A tryptophan on a β-strand, surrounded by loops and a hydrophobic helical surface, marked the binding site on the ribosomal silencing factor RsfS from an unclassified Elusimicrobiota bacterium.

Target: MENTTKKIAPITLAKEAARLFWGKKGKKIVVLNVHKLTTIADYIVIGTVESSVQMATVYDFIAAHFKQKGCFQIERQQTKVEQSPNWRIMDYGSVIVNIMTQPTREFYSLEKIWHKARKLTFR

Starting nanobody: QVQLVESGGGLVQPRGSLRLSCAASGFTISNAVISWYRQAPGKEREMVSTIIILIGWKNYSDSVKGRFTISRDNAKNTVYLHMNSLKPEDTAVYYCNAPNIAGDPWGQGTQVTVSS

Computed backbone of the complex, before any changes:
């Protein structure tokens, strides 16, 4: 696959995603270093939204910001399909962002998946 | 149009095995979360297994750990539930669901019956 993320370190992308999430009033935002736990990504970002409107706002804000930096989600489908208002995943390769409502986050318990991952500060 | 279709259910003897399929159309499963649920008569629907396909992570309820295995075939756009060591308590309608896809799609279900 062509290189779509050139000069921005994965840790920087992860922390920027978290800060943008925070800026749109997201809650319980964590940045997890999963580099030693999986080969699929280096960082997982998880945050909680309280409404479908906030979900869309956070998603669009992160996507637009990264687009201006030349960072695009990895395209995995020929036909666009809208994601759920309860759980959206943004795949930037080395960084994967999960935007979830609180009930969905509790039900699927993503933090238990990554209980061994080191949490990073993102201020 | 987004759709999930389950298949592979049937009547099986205790300690038997079945493979259920969840075929997706209208979206690719490569960035989907796919969950299997089951519902026995008079009981609430319960989660059985979940796969987060993008990261290859799999989860199982305590009642099926060690007996059931979830897997995927991205080329066939299908998720499987391999059920081994079946017990009468596994009798239920099994559903698949994609909680991160718009509309929260569910299949119509496939009946699994384990005779005593």
């Amino acid at each position: 696959m062509e290189n779509t993320t050139k000069k921005i370190a994965p840790i920087t992308l992860a922390k920027e995603a978290a800060r943008l999430f925070w800026g749109k009033k997201g809650k319980k935002i964590v940045v997890l270093n999963v580099h030693k736990l999986t080969t699929i990504a280096d960082y997982i970002v998880i945050g909680t939204v309280e409404s479908s409107v906030q979900m869309a706002t956070v998603y669009d804000f992160i996507a637009a910001h990264f687009k201006q930096k030349g960072c695009f989600q990895i395209e995995r489908q020929q036909t666009k399909v809208e994601q759920s208002p309860n759980w959206r995943i943004m795949d930037y390769g080395s960084v994967i962002v999960n935007i979830m409502t609180q009930p969905t986050r509790e039900f699927y318990s993503l933090e238990k998946i990554w209980h061994k991952a080191r949490k990073l500060t993102f201020r | 149009q987004v759709q999930l279709v389950e298949s592979g259910g049937g009547l099986v003897q205790p300690r038997g095995s079945l493979r259920l399929s969840c075929a997706a159309s209208g979206f690719t499963i490569s960035n989907a979360v796919i969950s299997w649920y089951r519902q026995a008569p008079g009981k609430e629907r319960e989660m059985v297994s979940t796969i987060i396909i993008l990261i290859g992570w799999k989860n199982y309820s305590d009642s099926v750990k060690g007996r059931f295995t979830i897997s995927r075939d991205n080329a066939k756009n299908t998720v499987y539930l391999h059920m081994n060591s079946l017990k009468p308590e596994d009798t239920a309608v099994y559903y698949c669901n994609a909680p991160n896809i718009a509309g929260d799609p569910w299949g119509q279900g496939t009946q699994v019956t384990v005779s005593s």

All structures and binding changes here came from computational prediction, not experiment. Numbering runs sequentially along each chain rather than following an antibody scheme.

Initially, the nanobody's Val33, Ile52, Pro99 and Asn100 surrounded that tryptophan, the target's Trp87. Mutations were always on the nanobody, and each mutant was compared with the baseline, the best design so far.

## Mutant 1

Phe27 to Leu (CDR1) with Asn100 to Tyr (CDR3) was predicted to weaken binding sharply. Phe27 had rested on the target's Val81, while Asn100 had touched Trp87 and shared a backbone hydrogen bond with Ser84. The mutant could not be placed reliably, so its contacts offered no explanation.

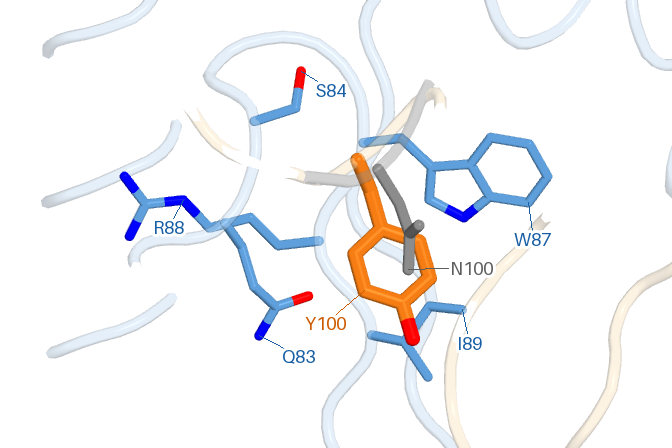
Asn100 to Tyr, overlaid on the earlier pose near target Ser84 and Trp87, with the old side chain gray, the new orange and target residues blue. Each close-up shows one of several predicted models, with close polar atoms joined by dashes; the discussion ignores those that don't recur across predictions.

## Mutant 2

Ser35 to Asp (CDR1) with Gly56 to Arg (CDR2) gave a predicted gain. Ser35 had only grazed the target's Tyr108, whereas Asp35 hydrogen-bonded to it, replacing a bond from framework Tyr37. Arg56 reached the target's Ile40, where glycine had made no lasting contact. Either could have helped, and both entered the baseline.

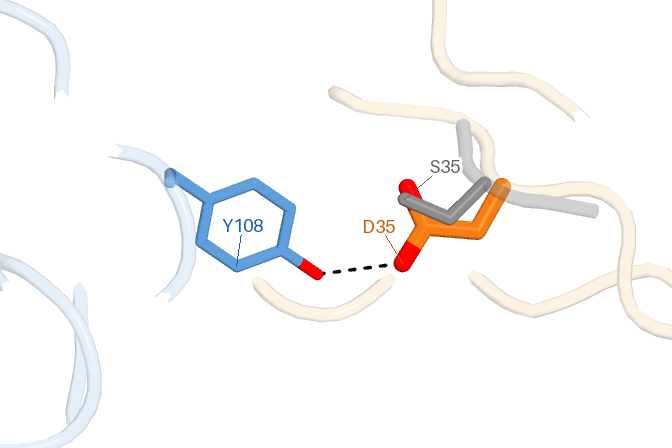
Ser35 to Asp beside target Tyr108.

## Mutant 3

Ile101 to Arg with Ala102 to Leu, both in CDR3, was disfavored by the calculation. Position 101 stayed peripheral. Leu102 still touched the target's Glu82 but lacked alanine's backbone bond to it, and CDR1's Asn31 lost hold of the target's Arg76. Those losses may have outweighed a new bond from Ser30 to the target's Glu75.

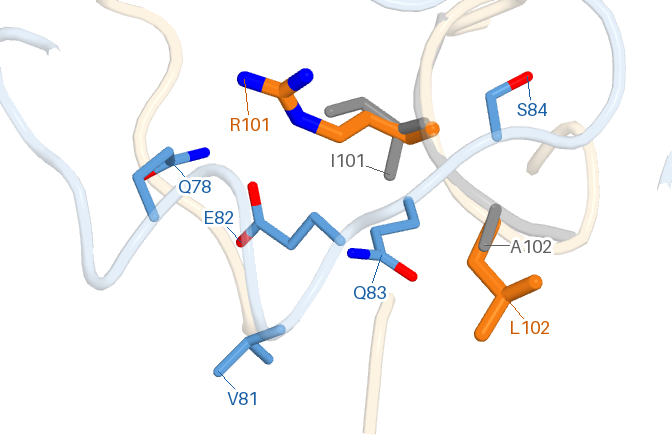
Ala102 to Leu and Ile101 to Arg along target Val81 to Ser84.

## Mutant 4

With Trp57 to Tyr (CDR2) and Ile101 to Ala (CDR3), predicted binding was weaker. Tyr57 kept tryptophan's contact with the target's Ile113, Ala101 remained marginal, and Asn31 lost its bond to the target's Arg76. The smaller ring perhaps covered Ile113 less well, but the cause was unclear.

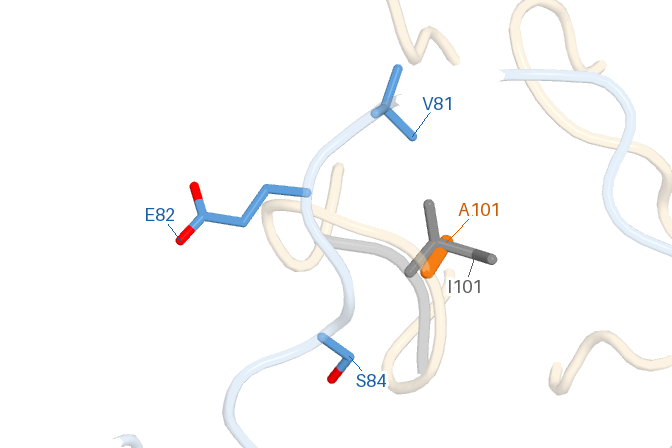
Ile101 to Ala near target Val81, Glu82 and Ser84.

## Mutant 5

Phe27 to Arg (CDR1) and Ala102 to Tyr (CDR3) produced a predicted loss. Arg27 abandoned the target's Val81, a nonpolar partner better suited to phenylalanine. Tyr102 reached that valine and kept the backbone bond to Glu82, but bonds to the target's Arg76 and Ser84 disappeared elsewhere.

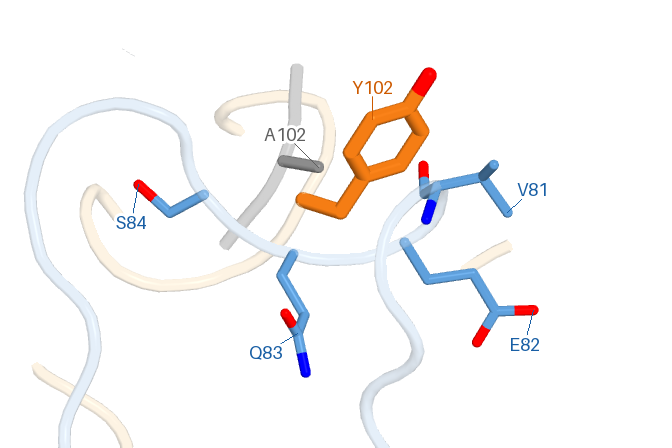
Ala102 to Tyr against target Val81, Glu82 and Gln83.

## Mutant 6

Asp35 to Tyr (CDR1) with Ile55 to Met (CDR2) had a strongly negative predicted effect. Tyr35 lay against the target's Trp87 and Tyr108, but Met55 lost isoleucine's contact with Trp114. The nanobody shifted, also releasing the target's Phe107 and Ile96. A bulky ring at 35 may have pushed it out of position.

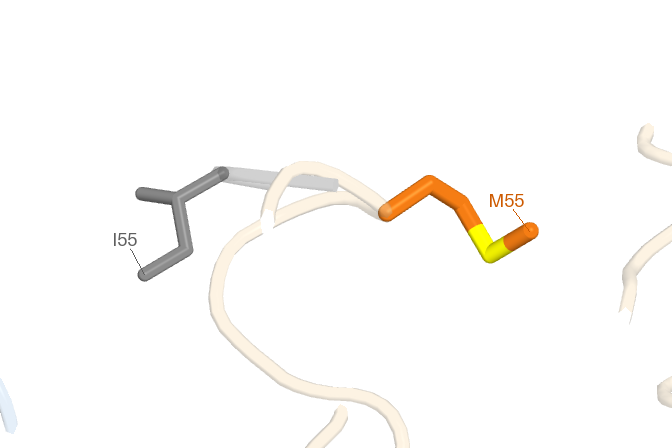
Ile55 to Met, with the old binder overlaid on the new pose and no target residue near enough to draw.

## Mutant 7

Ile55 to Tyr (CDR2) with Ile101 to Ala (CDR3) was predicted to strengthen binding. Where isoleucine had touched only the target's Trp114, tyrosine also met Ile44, Ile96 and Leu110 and hydrogen-bonded to Asn98. A hydroxyl-tipped ring suited this hydrophobic pocket with its polar partner. Ala101 stayed marginal, making Tyr55 the likelier contributor. Both were kept, despite lost bonds to the target's Arg76 and Ser84.

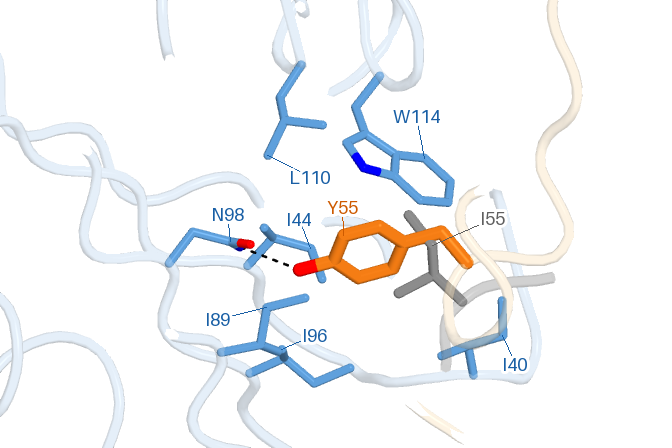
Ile55 to Tyr among target Ile44, Ile96, Asn98, Leu110 and Trp114.

## Mutant 8

Tyr55 to Trp (CDR2) and Asp104 to Asn (CDR3) brought a large predicted loss. Tryptophan retained the pocket contacts and added the target's Ile113, but lost the Asn98 hydrogen bond. Position 104 only brushed the target's Asn86 either way. Extra bulk apparently could not replace the hydroxyl, although the charge removed at 104 may also have mattered.

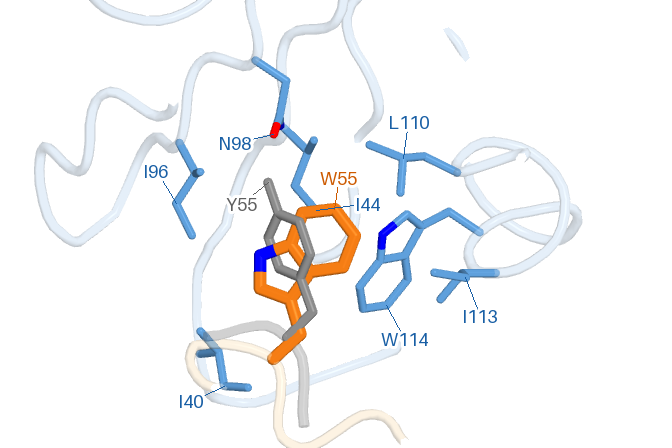
Tyr55 to Trp near target Asn98, Ile113 and Trp114.

## Mutant 9

The calculation disfavored Leu54 to Ile (CDR2) with Asn100 to Phe (CDR3). Ile54 added the target's Ile89 to leucine's contacts, and Phe100 spread beyond Trp87 to Ser84, Asn86, Thr104 and Tyr108. However, the nanobody's Pro99 lost its backbone bond to Ser84 and its contact with Tyr108, suggesting that the ring displaced its neighbor.

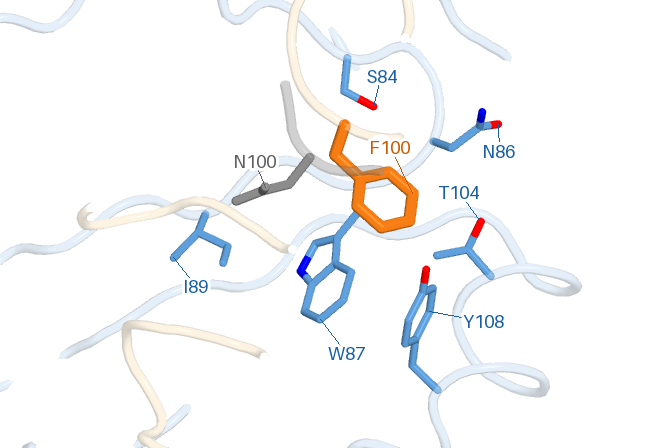
Asn100 to Phe near target Ser84, Trp87 and Tyr108.

## Mutant 10

Predicted binding was much weaker with Leu54 to Tyr (CDR2) and Ala102 to Gly (CDR3). Tyr54 kept leucine's contacts with the target's Asp91 and Ile96, adding Ile40 and a hydrogen bond to Asp91. Gly102 preserved the backbone bond to the target's Glu82 but no longer nestled against it. These contacts did not explain so large a drop.

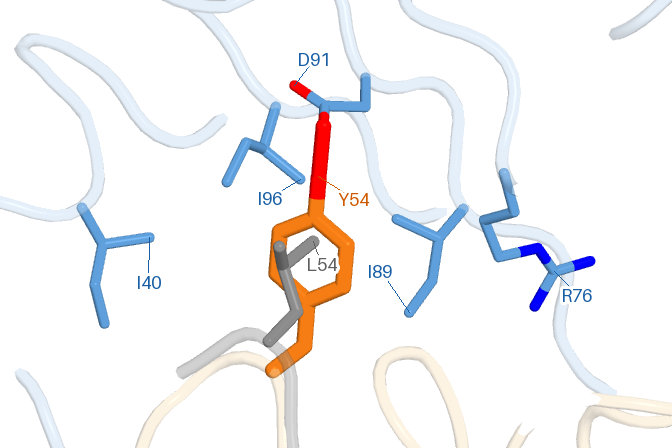
Leu54 to Tyr beside target Ile40, Asp91 and Ile96.

## Mutant 11

Ser30 to Asp with Val33 to Tyr, both in CDR1, was strongly disfavored by the calculation. Asp30, like serine, hardly reached the target's Arg76. Tyr33 extended from the target's Trp87 to Tyr108, while Pro99 lost Tyr108 and Asn100 lost Trp87. The larger ring probably crowded CDR3.

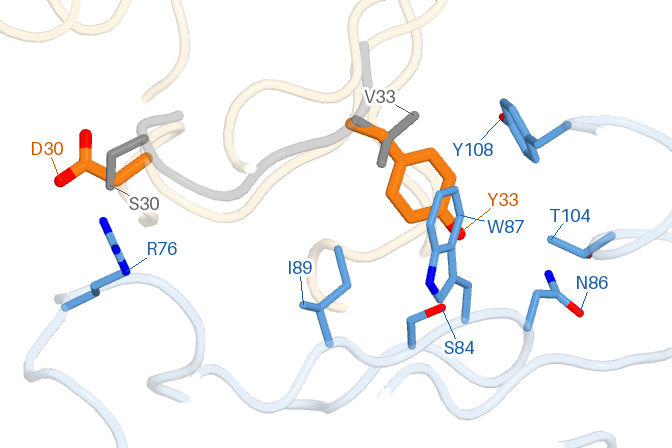
Val33 to Tyr and Ser30 to Asp, with target Arg76, Trp87 and Tyr108.

## Mutant 12

For Thr28 to Asp and Asp35 to Ser, both in CDR1, the predicted effect was positive. Threonine had only skimmed the target's Arg76 and Gln77; Asp28 settled against the oppositely charged arginine and hydrogen-bonded to Gln77's backbone. Ser30 now bonded to Arg76, and the Gly26 and Phe27 backbones to the target's Gln78, suggesting that Asp28 anchored the loop. Ser35 maintained the bond to the target's Tyr108, so aspartate seemed unnecessary there. This became the baseline.

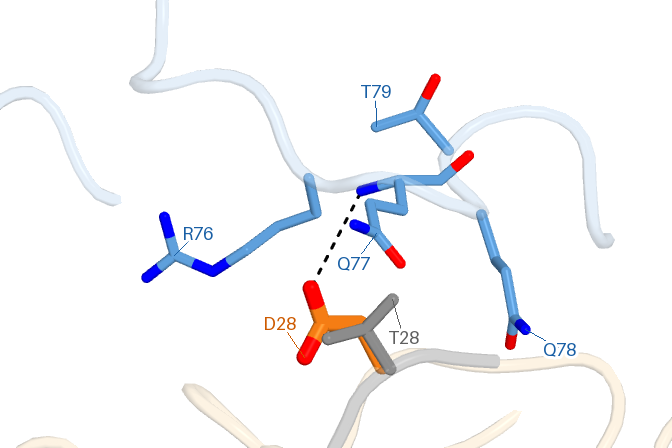
Thr28 to Asp beside target Arg76, Gln77 and Gln78.

## Mutant 13

Asp28 to Gly (CDR1) with Ile52 to Val (CDR2) was predicted to weaken binding greatly. Glycine gave up the target's Arg76 and Gln77, and the neighboring bonds to Arg76 and Gln78 vanished. The shorter Val52 scarcely reached the target's Trp87, which isoleucine had covered. Both truncations plausibly contributed.

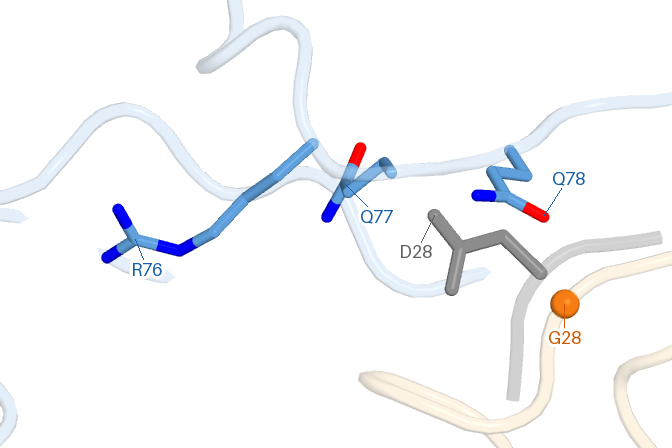
Asp28 to Gly near target Arg76, Gln77 and Gln78.

## Mutant 14

A large predicted loss followed Asn31 to Tyr (CDR1) and Tyr55 to His (CDR2). Tyr31 still touched the target's Arg76, but Asp28 no longer did, and the Gln78 bonds disappeared. His55 met only the target's Ile40 and Ile44, without the Asn98 bond, and was probably too short and polar for the pocket.

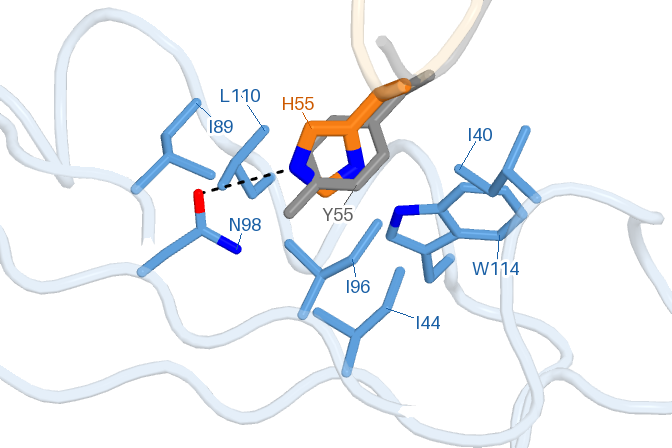
Tyr55 to His near target Ile40, Ile44 and Asn98.

## Mutant 15

Asp28 to Trp (CDR1) with Thr50 to Ala (CDR2) made predicted binding weaker. Tryptophan merely grazed the target's Gln77, and the bonds to Arg76 and Gln78 were lost, as with glycine, pointing to a need for aspartate's charge or shape. Ala50 largely relinquished threonine's contact with the target's Tyr108.

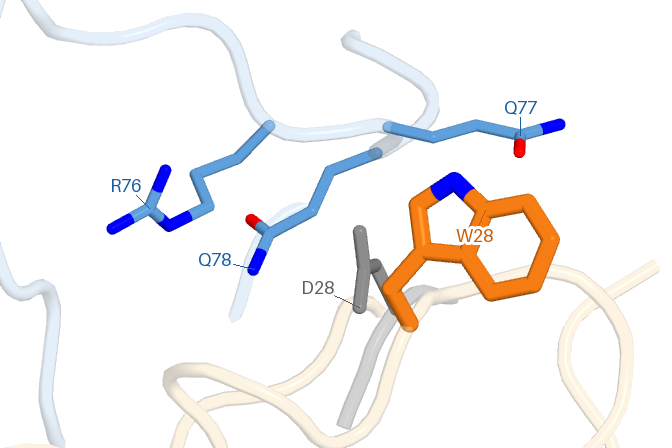
Asp28 to Trp near target Arg76, Gln77 and Gln78.

## Mutant 16

Gly26 to Val with Phe27 to Leu, both in CDR1, had a strongly negative predicted effect. Both backbone bonds to the target's Gln78 were lost, Leu27 left Val81, and Asp28 slipped off Arg76. The loop may have needed glycine's flexibility, phenylalanine's reach, or both.

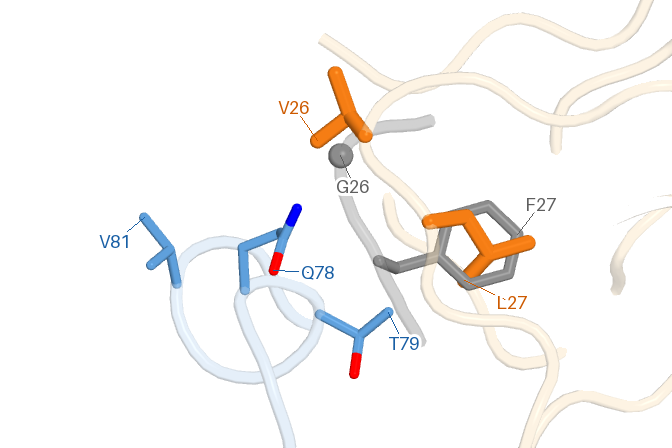
Phe27 to Leu and Gly26 to Val near target Gln78 and Val81.

## What the predictions favored

Mutant 12 was the best design, with a confidently modelled interface and much stronger predicted binding than the start. It carried Thr28 to Asp, Ile55 to Tyr, Gly56 to Arg and Ile101 to Ala.

Final nanobody: QVQLVESGGGLVQPRGSLRLSCAASGFDISNAVISWYRQAPGKEREMVSTIIILYRWKNYSDSVKGRFTISRDNAKNTVYLHMNSLKPEDTAVYYCNAPNAAGDPWGQGTQVTVSS

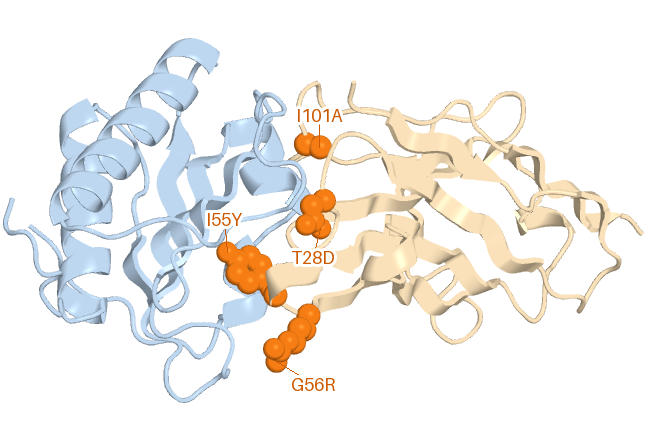
The final complex, with the target pale blue, the nanobody pale orange and the changed side chains as orange spheres.

Because mutations came in pairs, individual preferences remained inferences. The predictions favored tyrosine at nanobody position 55, filling the target's hydrophobic pocket while bonding to Asn98; mutants with Met, Trp or His fared poorly. Beside it, Leu54 covered the target's Ile96, Trp57 covered Ile113, and Arg56 lay on Ile40 and bonded to Thr39.

At the target's Arg76 to Val81 loop, they favored Asp28, supported by Gly26, Phe27 and Ser30. Around the target's Trp87 and Tyr108, they favored modest side chains: Val33, Ser35, Thr50, Ile52, Pro99 and Asn100. Framework Tyr37 and Met47 covered the target's Phe107.

The changes to avoid were aromatic rings at 33, 35 or 100, trimming at 50 or 52, and replacing Phe27 or Ala102. Added contacts often accompanied predicted losses, especially when existing hydrogen bonds or neighboring contacts were sacrificed.